The target is a DUF4031 domain-containing protein from Alphaproteobacteria.

Target sequence: MTVYIDNARRHYRGMRMCHMVADSTEELFAMVDLIGVDRKHIQFRGLAKEHFDVCAAMRDKALAAGAVPVSSREIVRIMQSRNSS

Starting nanobody, numbered sequentially: QVQLVESGGGSVQAGGSLRLSCAASGKTSTIVTNGWFRQAPGKEREGVAALDRGSGIRYYADSVKGRFTVSLDNAKNTVYLQMNSLKPEDTALYYCAAETKIDDDDDSYHRLDYWGQGTQVTVSA

A model of the two together, with the target as the first chain:
Amino acid sequence: MTVYIDNARRHYRGMRMCHMVADSTEELFAMVDLIGVDRKHIQFRGLAKEHFDVCAAMRDKALAAGAVPVSSREIVRIMQSRNSS
Amino acid sequence: QVQLVESGGGSVQAGGSLRLSCAASGKTSTIVTNGWFRQAPGKEREGVAALDRGSGIRYYADSVKGRFTVSLDNAKNTVYLQMNSLKPEDTALYYCAAETKIDDDDDSYHRLDYWGQGTQVTVSA
């Protein structure tokens, strides 16, 4: 299971939002089920661009559950890799 | 705020073509990605195609690759979905959607994704 999460610091009312992606939809859904994020918040389901935006608290839970910290540039590379497959 | 209005849906026989349009108005300069989604009865809504406005990269679901093309007429603020070689399994309610950036002070975990009301596409055998 490989789930990737960045540390983008986009501000919304005092929150910092990160992108979370995975190698597959199933892995992404398994992670959000585990950390308590509702699956309905998925963006771009079924496309290589699919991801979740998560706050810092949820990022911490994802990291504790085994998510791999990566740069925002690497998130884009993962999406592009899935898109070219 | 962004408003999206779909048009171009309808009924067509298998093998036919349709072109969907999605006219955007409001703060359209904030749009970073345009997307097309569809939902058939009893199924989850799924992505069909997306266009990243900055990079120009287009995304397609595997089930539509080679048959569907997403494009943008920036002067008209209108995104298109050209659907060729239509199949009965393409029958669905089609939505256009926009992902937007917020001003420097506001980038939302809960930001409003902008969606049209949907246009029906029905493909008969």
């Amino acid at each position: 299971m490989t789930v990737y999460i960045d540390n983008a610091r986009r501000h919304y009312r005092g929150m910092r939002m990160c992108h979370m992606v995975a190698d597959s939809t199933e892995e992404l859904f398994a992670m959000v089920d585990l950390i308590g994020v509702d699956r309905k918040h998925i963006q771009f389901r079924g496309l290589a661009k699919e991801h979740f935006d998560v706050c810092a608290a949820m990022r911490d839970k994802a990291l504790a559950a085994g998510a791999v910290p990566v740069s925002s540039r690497e998130i884009v590379r993962i999406m592009q890799s899935r898109n070219s497959s | 705020q962004v408003q999206l209005v779909e048009s171009g849906g309808g009924s067509v026989q298998a093998g036919g073509s349709l072109r969907l349009s999605c006219a955007a108005s409001g703060k359209t300069s904030t749009i970073v990605t345009n997307g097309w989604f569809r939902q058939a009865p009893g199924k989850e809504r799924e992505g069909v195609a997306a266009l990243d406005r900055g990079s120009g990269i287009r995304y397609y679901a595997d089930s539509v690759k080679g048959r569907f093309t997403v494009s943008l007429d920036n002067a008209k603020n209108t995104v298109y979905l050209q659907m060729n070689s239509l199949k009965p399994e393409d029958t669905a309610l089609y939505y256009c959607a926009a992902e937007t950036k917020i001003d420097d002070d506001d980038d939302s975990y809960h930001r409003l994704d902008y969606w049209g009301q949907g246009t029906q596409v029905t493909v008969s055998a």

All structures and effects on binding are computed predictions, not measurements.

## Mutant 1

What do D52E in CDR2 and Y109F in CDR3 do to the starting nanobody?

Prediction: The effect is positive, and this mutant becomes the current lead. Asp52 only grazed target Lys49, whereas the longer Glu52 packs against it and forms a salt bridge. Phe109 keeps the tyrosine's contacts with target Met17 and Asp53. The new charge pair plausibly helps, though neither mutation is tested alone.

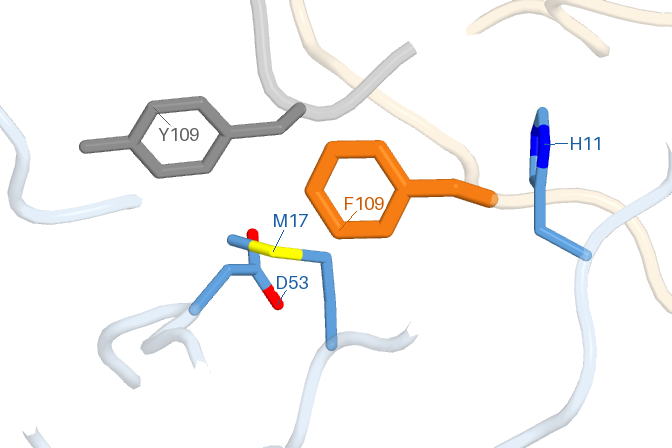
Y109F beside target His11, Met17 and Asp53, with the old side chain gray, the new one orange and target residues blue. Dashes in these pictures mark polar contacts in a single prediction; only those that persist from model to model count as bonds in the text.

## Mutant 2

How does the current lead respond to Y59W in CDR2 with E99Y and L112W in CDR3?

Prediction: The effect is strongly negative. Tyr59 lay against target Leu47, Ala48, Lys49 and Asn83, while Glu99 and Leu112 both met target Phe44. Three larger side chains may overcrowd this patch, but no reliable pose emerges to show it.

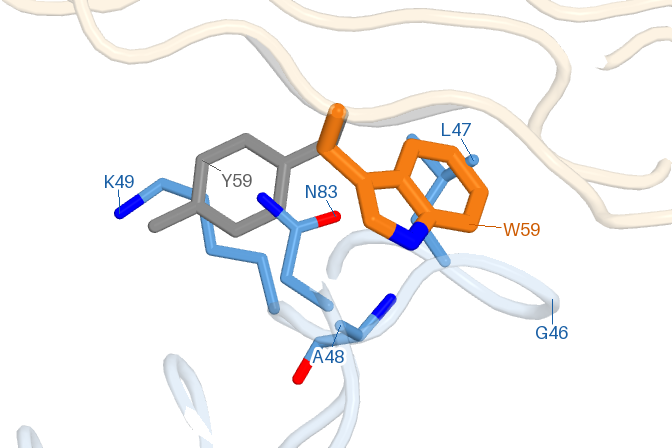
Y59W with target Leu47, Ala48, Lys49 and Asn83.

## Mutant 3

What follows from I57V in CDR2 with S108T and L112Y in CDR3?

Prediction: A strongly negative effect follows, and the binder cannot be placed with confidence. Ile57 and Ser108 made only marginal contact, but Leu112 packed against target Phe44 and hydrogen-bonded through the backbone to target Gln43. That makes the bulkier Tyr112 the likeliest cause.

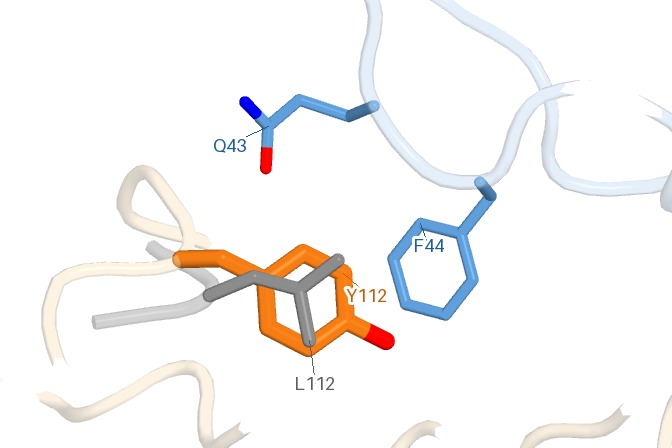
L112Y with target Gln43 and Phe44.

## Mutant 4

What happens when T33S in CDR1 and Y59N shorten two side chains?

Prediction: The effect is strongly negative. Thr33 packed against target Phe44 and Lys49, which Ser33 hardly reaches. Asn59 hydrogen-bonds to target Ala48 and Asn83 but no longer rests on Lys49, and binder Ala50 and Glu52 also lose packing. The new polar bonds apparently cannot replace the lost close fit.

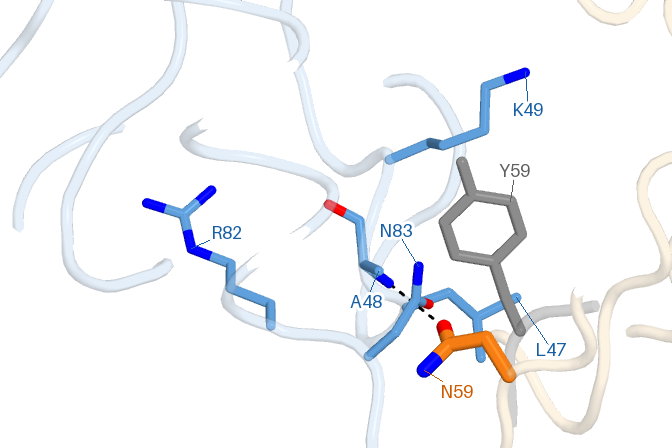
Y59N among target Leu47, Ala48, Lys49 and Asn83.

## Mutant 5

How does E52F fare alongside the CDR3 mutations D106G and F109Y?

Prediction: The combination is strongly negative, with no dependable pose. Phenylalanine cannot keep Glu52's salt bridge to target Lys49, a plausible cost. Asp106 had no stable contact, and Tyr109 restores a residue that the starting complex accommodated.

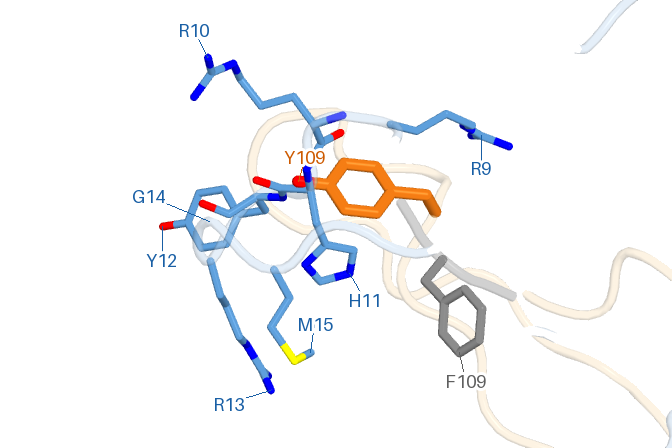
F109Y with the target stretch from Arg9 to Met15.

## Mutant 6

What is the effect of N34V, R58T and D103G, one in each CDR?

Prediction: It is about neutral, so the current lead stays. Binder position 34 has no steady contact before or after. Thr58 preserves the hydrogen bond to target Asn83, which relies on the backbone. Gly103 gives up Asp103's packing against target Tyr12, suggesting that this contact is dispensable.

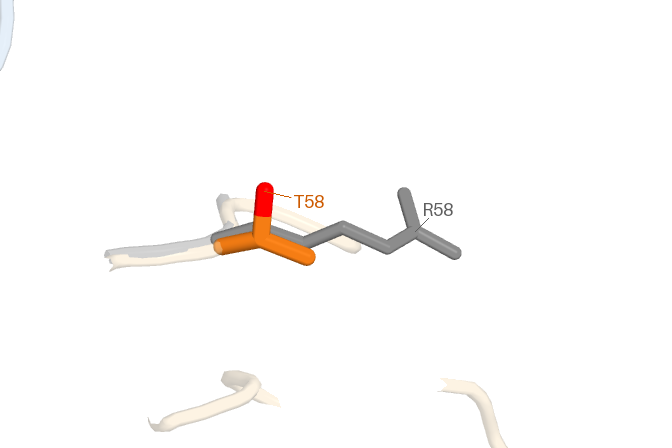
R58T, with no target residue near enough to be drawn.

## Mutant 7

What comes of combining Y59W, S108T and F109W?

Prediction: The net effect is negative. Trp59 leaves target Leu47 and reaches Met79 and Gln80, while Trp109 adds target Tyr12 to Met17 and Asp53. Thr108 loses a faint contact with target His11, and binder Thr33 stops packing against target Lys49. The larger rings reach farther but may fit less well.

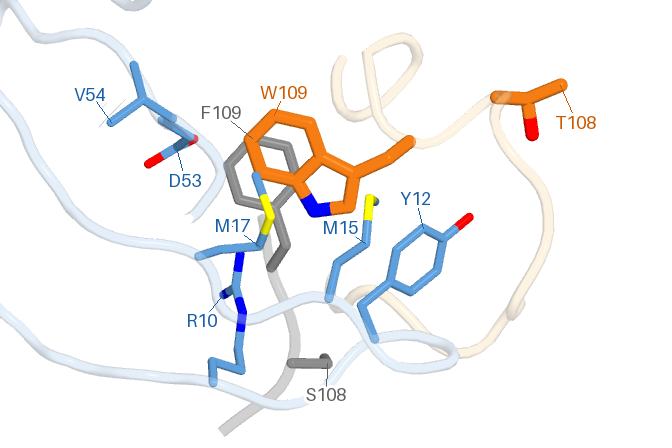
F109W and S108T near target Arg10, Tyr12, Met17 and Asp53.

## Mutant 8

How do E99D and L112Y, both in CDR3, affect the current lead?

Prediction: Their effect is strongly negative, leaving the pose uncertain. Glu99 and Leu112 both rested against target Phe44, so shortening one while enlarging the other probably spoils the fit around that ring. L112Y is shared with mutant 3, which strengthens the suspicion against it.

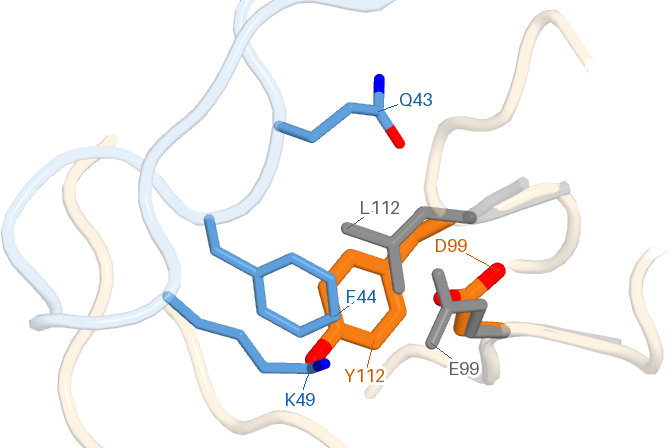
L112Y and E99D with target Gln43, Phe44 and Lys49.

## Mutant 9

What if D103N and R111V remove two charges from CDR3?

Prediction: The effect is essentially neutral, and neither mutation is kept. Asn103 loses the packing against target Tyr12, while Val111 picks it up, replacing an arginine that only brushed target Gln43. These shifts may offset each other. Binder Leu112 also loses its backbone hydrogen bond to target Gln43 without evident cost.

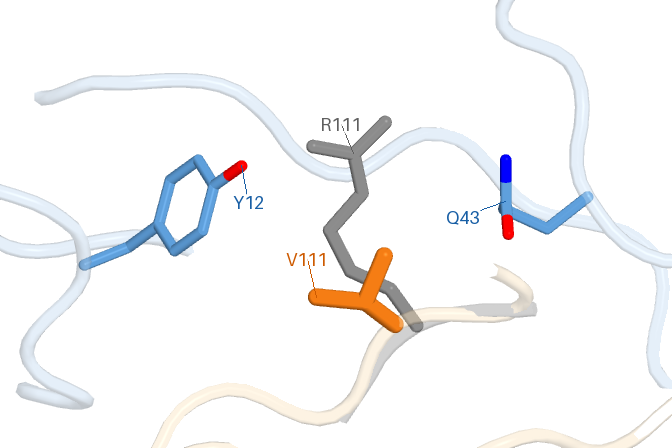
R111V with target Tyr12 and Gln43.

## Mutant 10

What results when D104N and D107T replace two acidic CDR3 residues?

Prediction: The result is roughly neutral, and the current lead stands. Binder position 104 has no lasting contact either way, and Thr107 skims target Arg10 and His11 much as Asp107 skimmed Arg9 and Arg10. Neither charge appears important here.

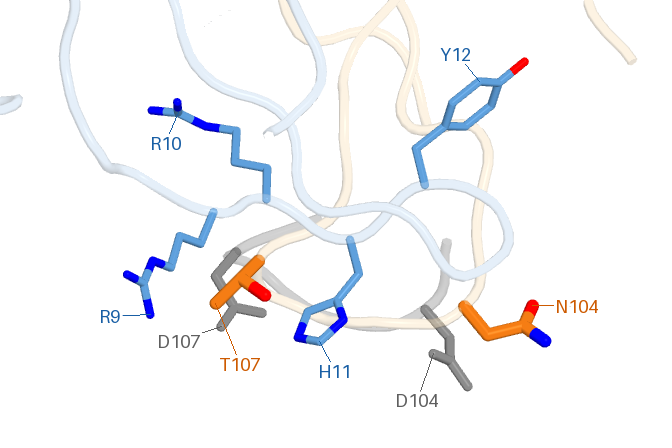
D107T and D104N with target Arg9, Arg10, His11 and Tyr12.

## Mutant 11

How do R58T and D103G fare with I102Y in CDR3?

Prediction: Together they have a positive effect, and all three join the current lead. Tyr102 lightly touches target His11, where Ile102 had no steady contact. Thr58 keeps the backbone bond to target Asn83, and Gly103 releases target Tyr12. Binder Arg111 now packs against target Gln43, while binder Thr33 and Glu52 lose packing against target Lys49, though the salt bridge remains. Comparison with mutant 6 points to I102Y, unless N34V masked a benefit there. The contacts do not clearly explain the gain.

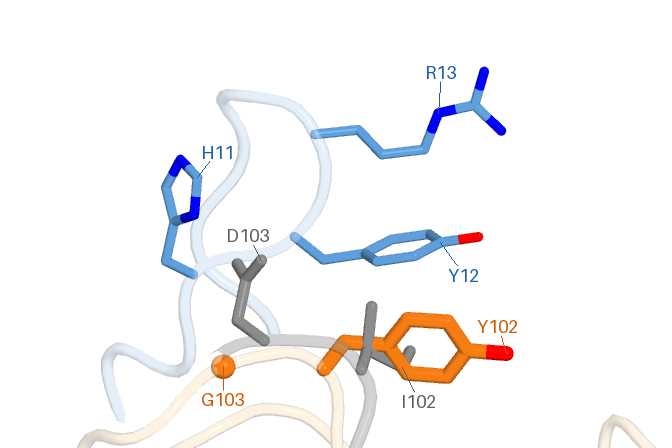
I102Y and D103G near target His11, Tyr12 and Arg13.

## Mutant 12

What do the CDR3 mutations D107R, H110G and L112R do?

Prediction: They have a strongly negative effect. Arg112 loses both of leucine's partners, target Phe44 and Gln43, and binder Arg111 also stops packing against Gln43. Asp107 and His110 were only marginal contacts, so the likeliest cause is a charged side chain replacing a hydrophobic one beside target Phe44.

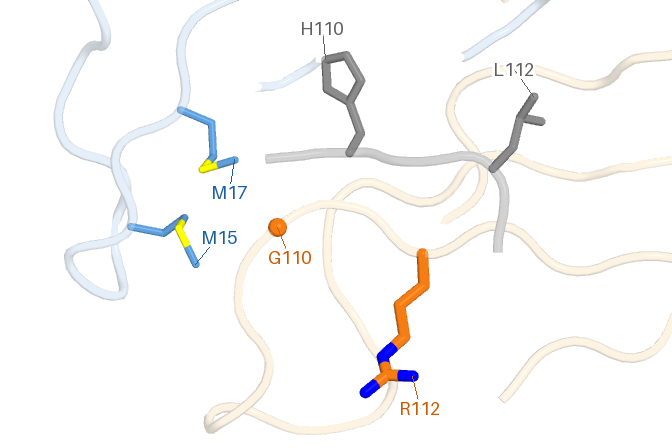
H110G and L112R with target Met15 and Met17.

## Mutant 13

How does the current lead take T33F, F109S and R111A?

Prediction: The outcome is strongly negative. Ser109 loses the ring's packing against target Tyr12, Met17 and Asp53, and Ala111 scarcely reaches target Gln43. Phe33 meets target Phe44 and Lys49, but binder Glu52 loses its salt bridge and Glu99 its packing. Both the missing ring at 109 and crowding at 33 may contribute.

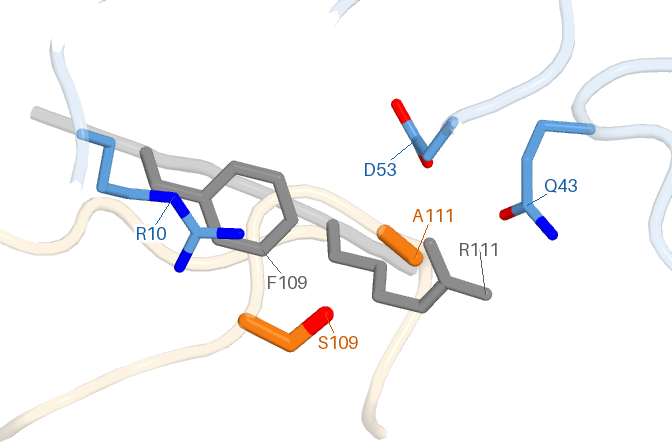
F109S and R111A with target Arg10, Gln43 and Asp53.

## Mutant 14

What is expected of Y102F and S108W in CDR3?

Prediction: A negative effect is expected. Phe102 grazes target Met15 instead of His11, and Trp108 packs against target Arg9, whereas serine brushed Arg10. The lost hydroxyl or added bulk could disturb the loop, but these contacts offer no clear explanation.

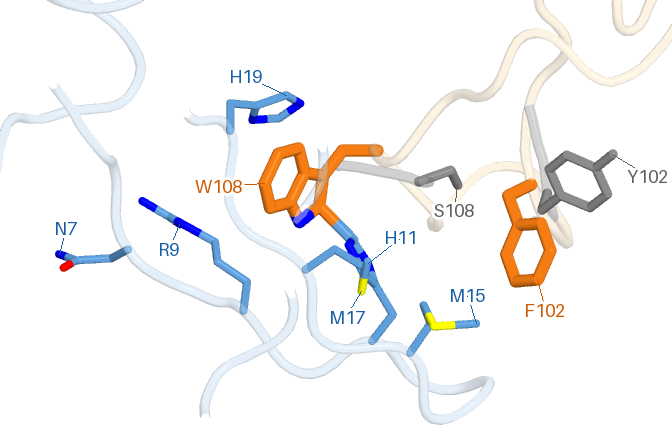
Y102F and S108W with target Arg9, His11 and Met15.

## Mutant 15

Where does pairing Y59M with F109Y leave the design?

Prediction: The effect comes out negative. Tyr109 keeps the ring's packing, adds target Arg10 and hydrogen-bonds to target Asp53, while binder Thr33 and Glu99 gain polar bonds to target Lys49. However, Met59 trades target Asn83 for Leu47, and binder Arg111 loses its packing against target Gln43. Losing the flat ring at 59 may outweigh the added bonds.

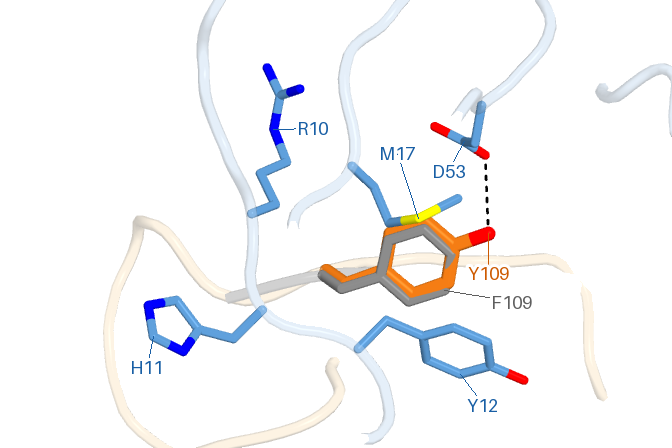
F109Y among target Arg10, Tyr12, Met17 and Asp53.

## Mutant 16

What happens with Y59D, E99N and L112I?

Prediction: The effect is strongly negative, and the pose shifts. Ile112 retains leucine's contacts, but binder Asn99 and Ala50 no longer pack against target Phe44. Asp59 hydrogen-bonds to the backbone of target Ala48 while losing the packing against Lys49. Poorer coverage of target Phe44 and Lys49 may be responsible, despite new contacts for binder Phe109.

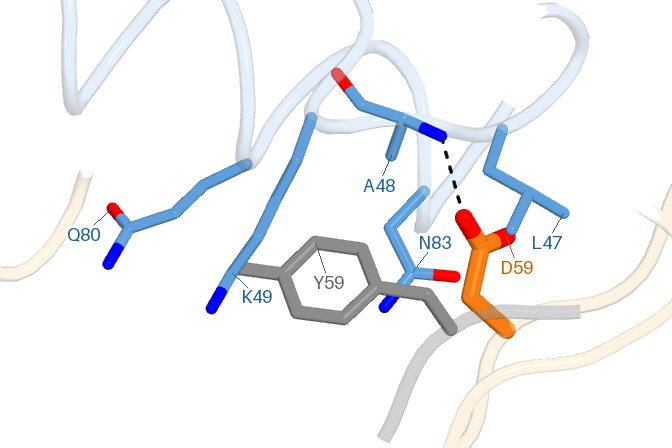
Y59D with target Leu47, Ala48, Lys49 and Asn83.

## Mutant 17

How do F109Y, R111K and L112K act together?

Prediction: Their joint effect is strongly negative, with a shifted pose. Lys111 trades arginine's packing against target Gln43 for a salt bridge to target Asp53, and Tyr109 leaves target Tyr12 and Asp53 for Met15, keeping Met17. Lys112 holds neither target Phe44 nor Gln43, again suggesting that charge suits this position poorly.

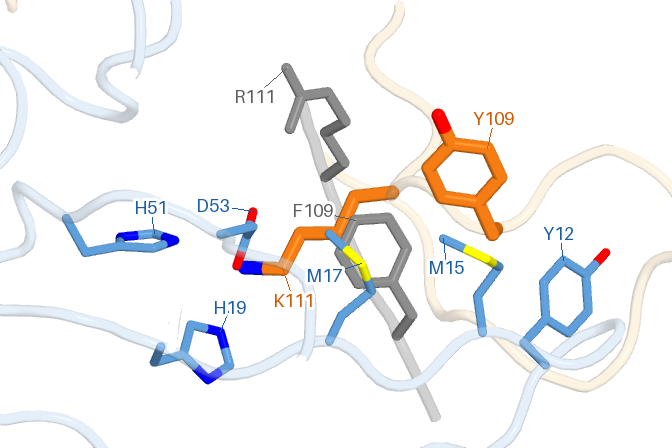
F109Y and R111K with target Tyr12, Met15, Met17 and Asp53.

## What the predictions favor

The best design overall is mutant 11, which carries D52E, R58T, I102Y, D103G and Y109F and has a confidently modelled interface.

Final sequence: QVQLVESGGGSVQAGGSLRLSCAASGKTSTIVTNGWFRQAPGKEREGVAALERGSGITYYADSVKGRFTVSLDNAKNTVYLQMNSLKPEDTALYYCAAETKYGDDDDSFHRLDYWGQGTQVTVSA

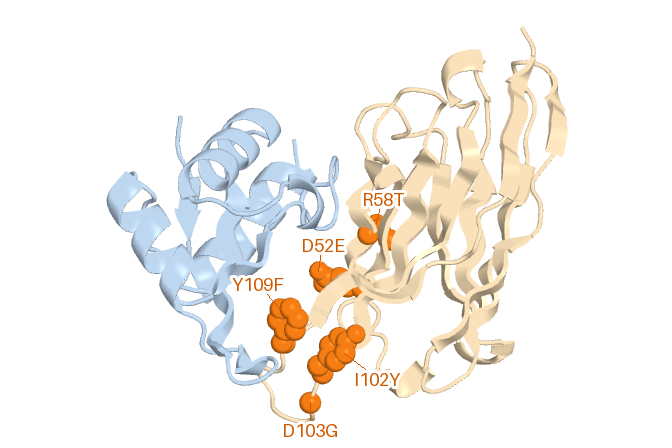
The final complex, with the target pale blue, the binder pale orange and side chains that differ from the start as orange spheres.

Because mutations come in groups, preferences at single positions are inferences. The predictions favor a close fit around target Phe44, supplied by binder Thr33, Phe37, Ala50, Glu99 and Leu112. Nearby, framework Glu44 and the backbone of Gly47 hold target Arg45, and binder Arg111 rests on target Gln43.

They also favor a glutamate at binder position 52, long enough to pair with target Lys49, a tyrosine at 59 across target Ala48, Lys49 and Asn83, and a phenylalanine at 109 against target Tyr12, Met17 and Asp53. Tyrosine may help at binder position 102, while 58, 103, 104 and 107 tolerate the replacements made in the neutral mutants.

The changes to avoid are aromatic or charged residues at 112, resized side chains at 33 or 99, replacement of Tyr59 and loss of the ring at 109. In these models, extra hydrogen bonds and salt bridges do not rescue a design that gives up its central packing.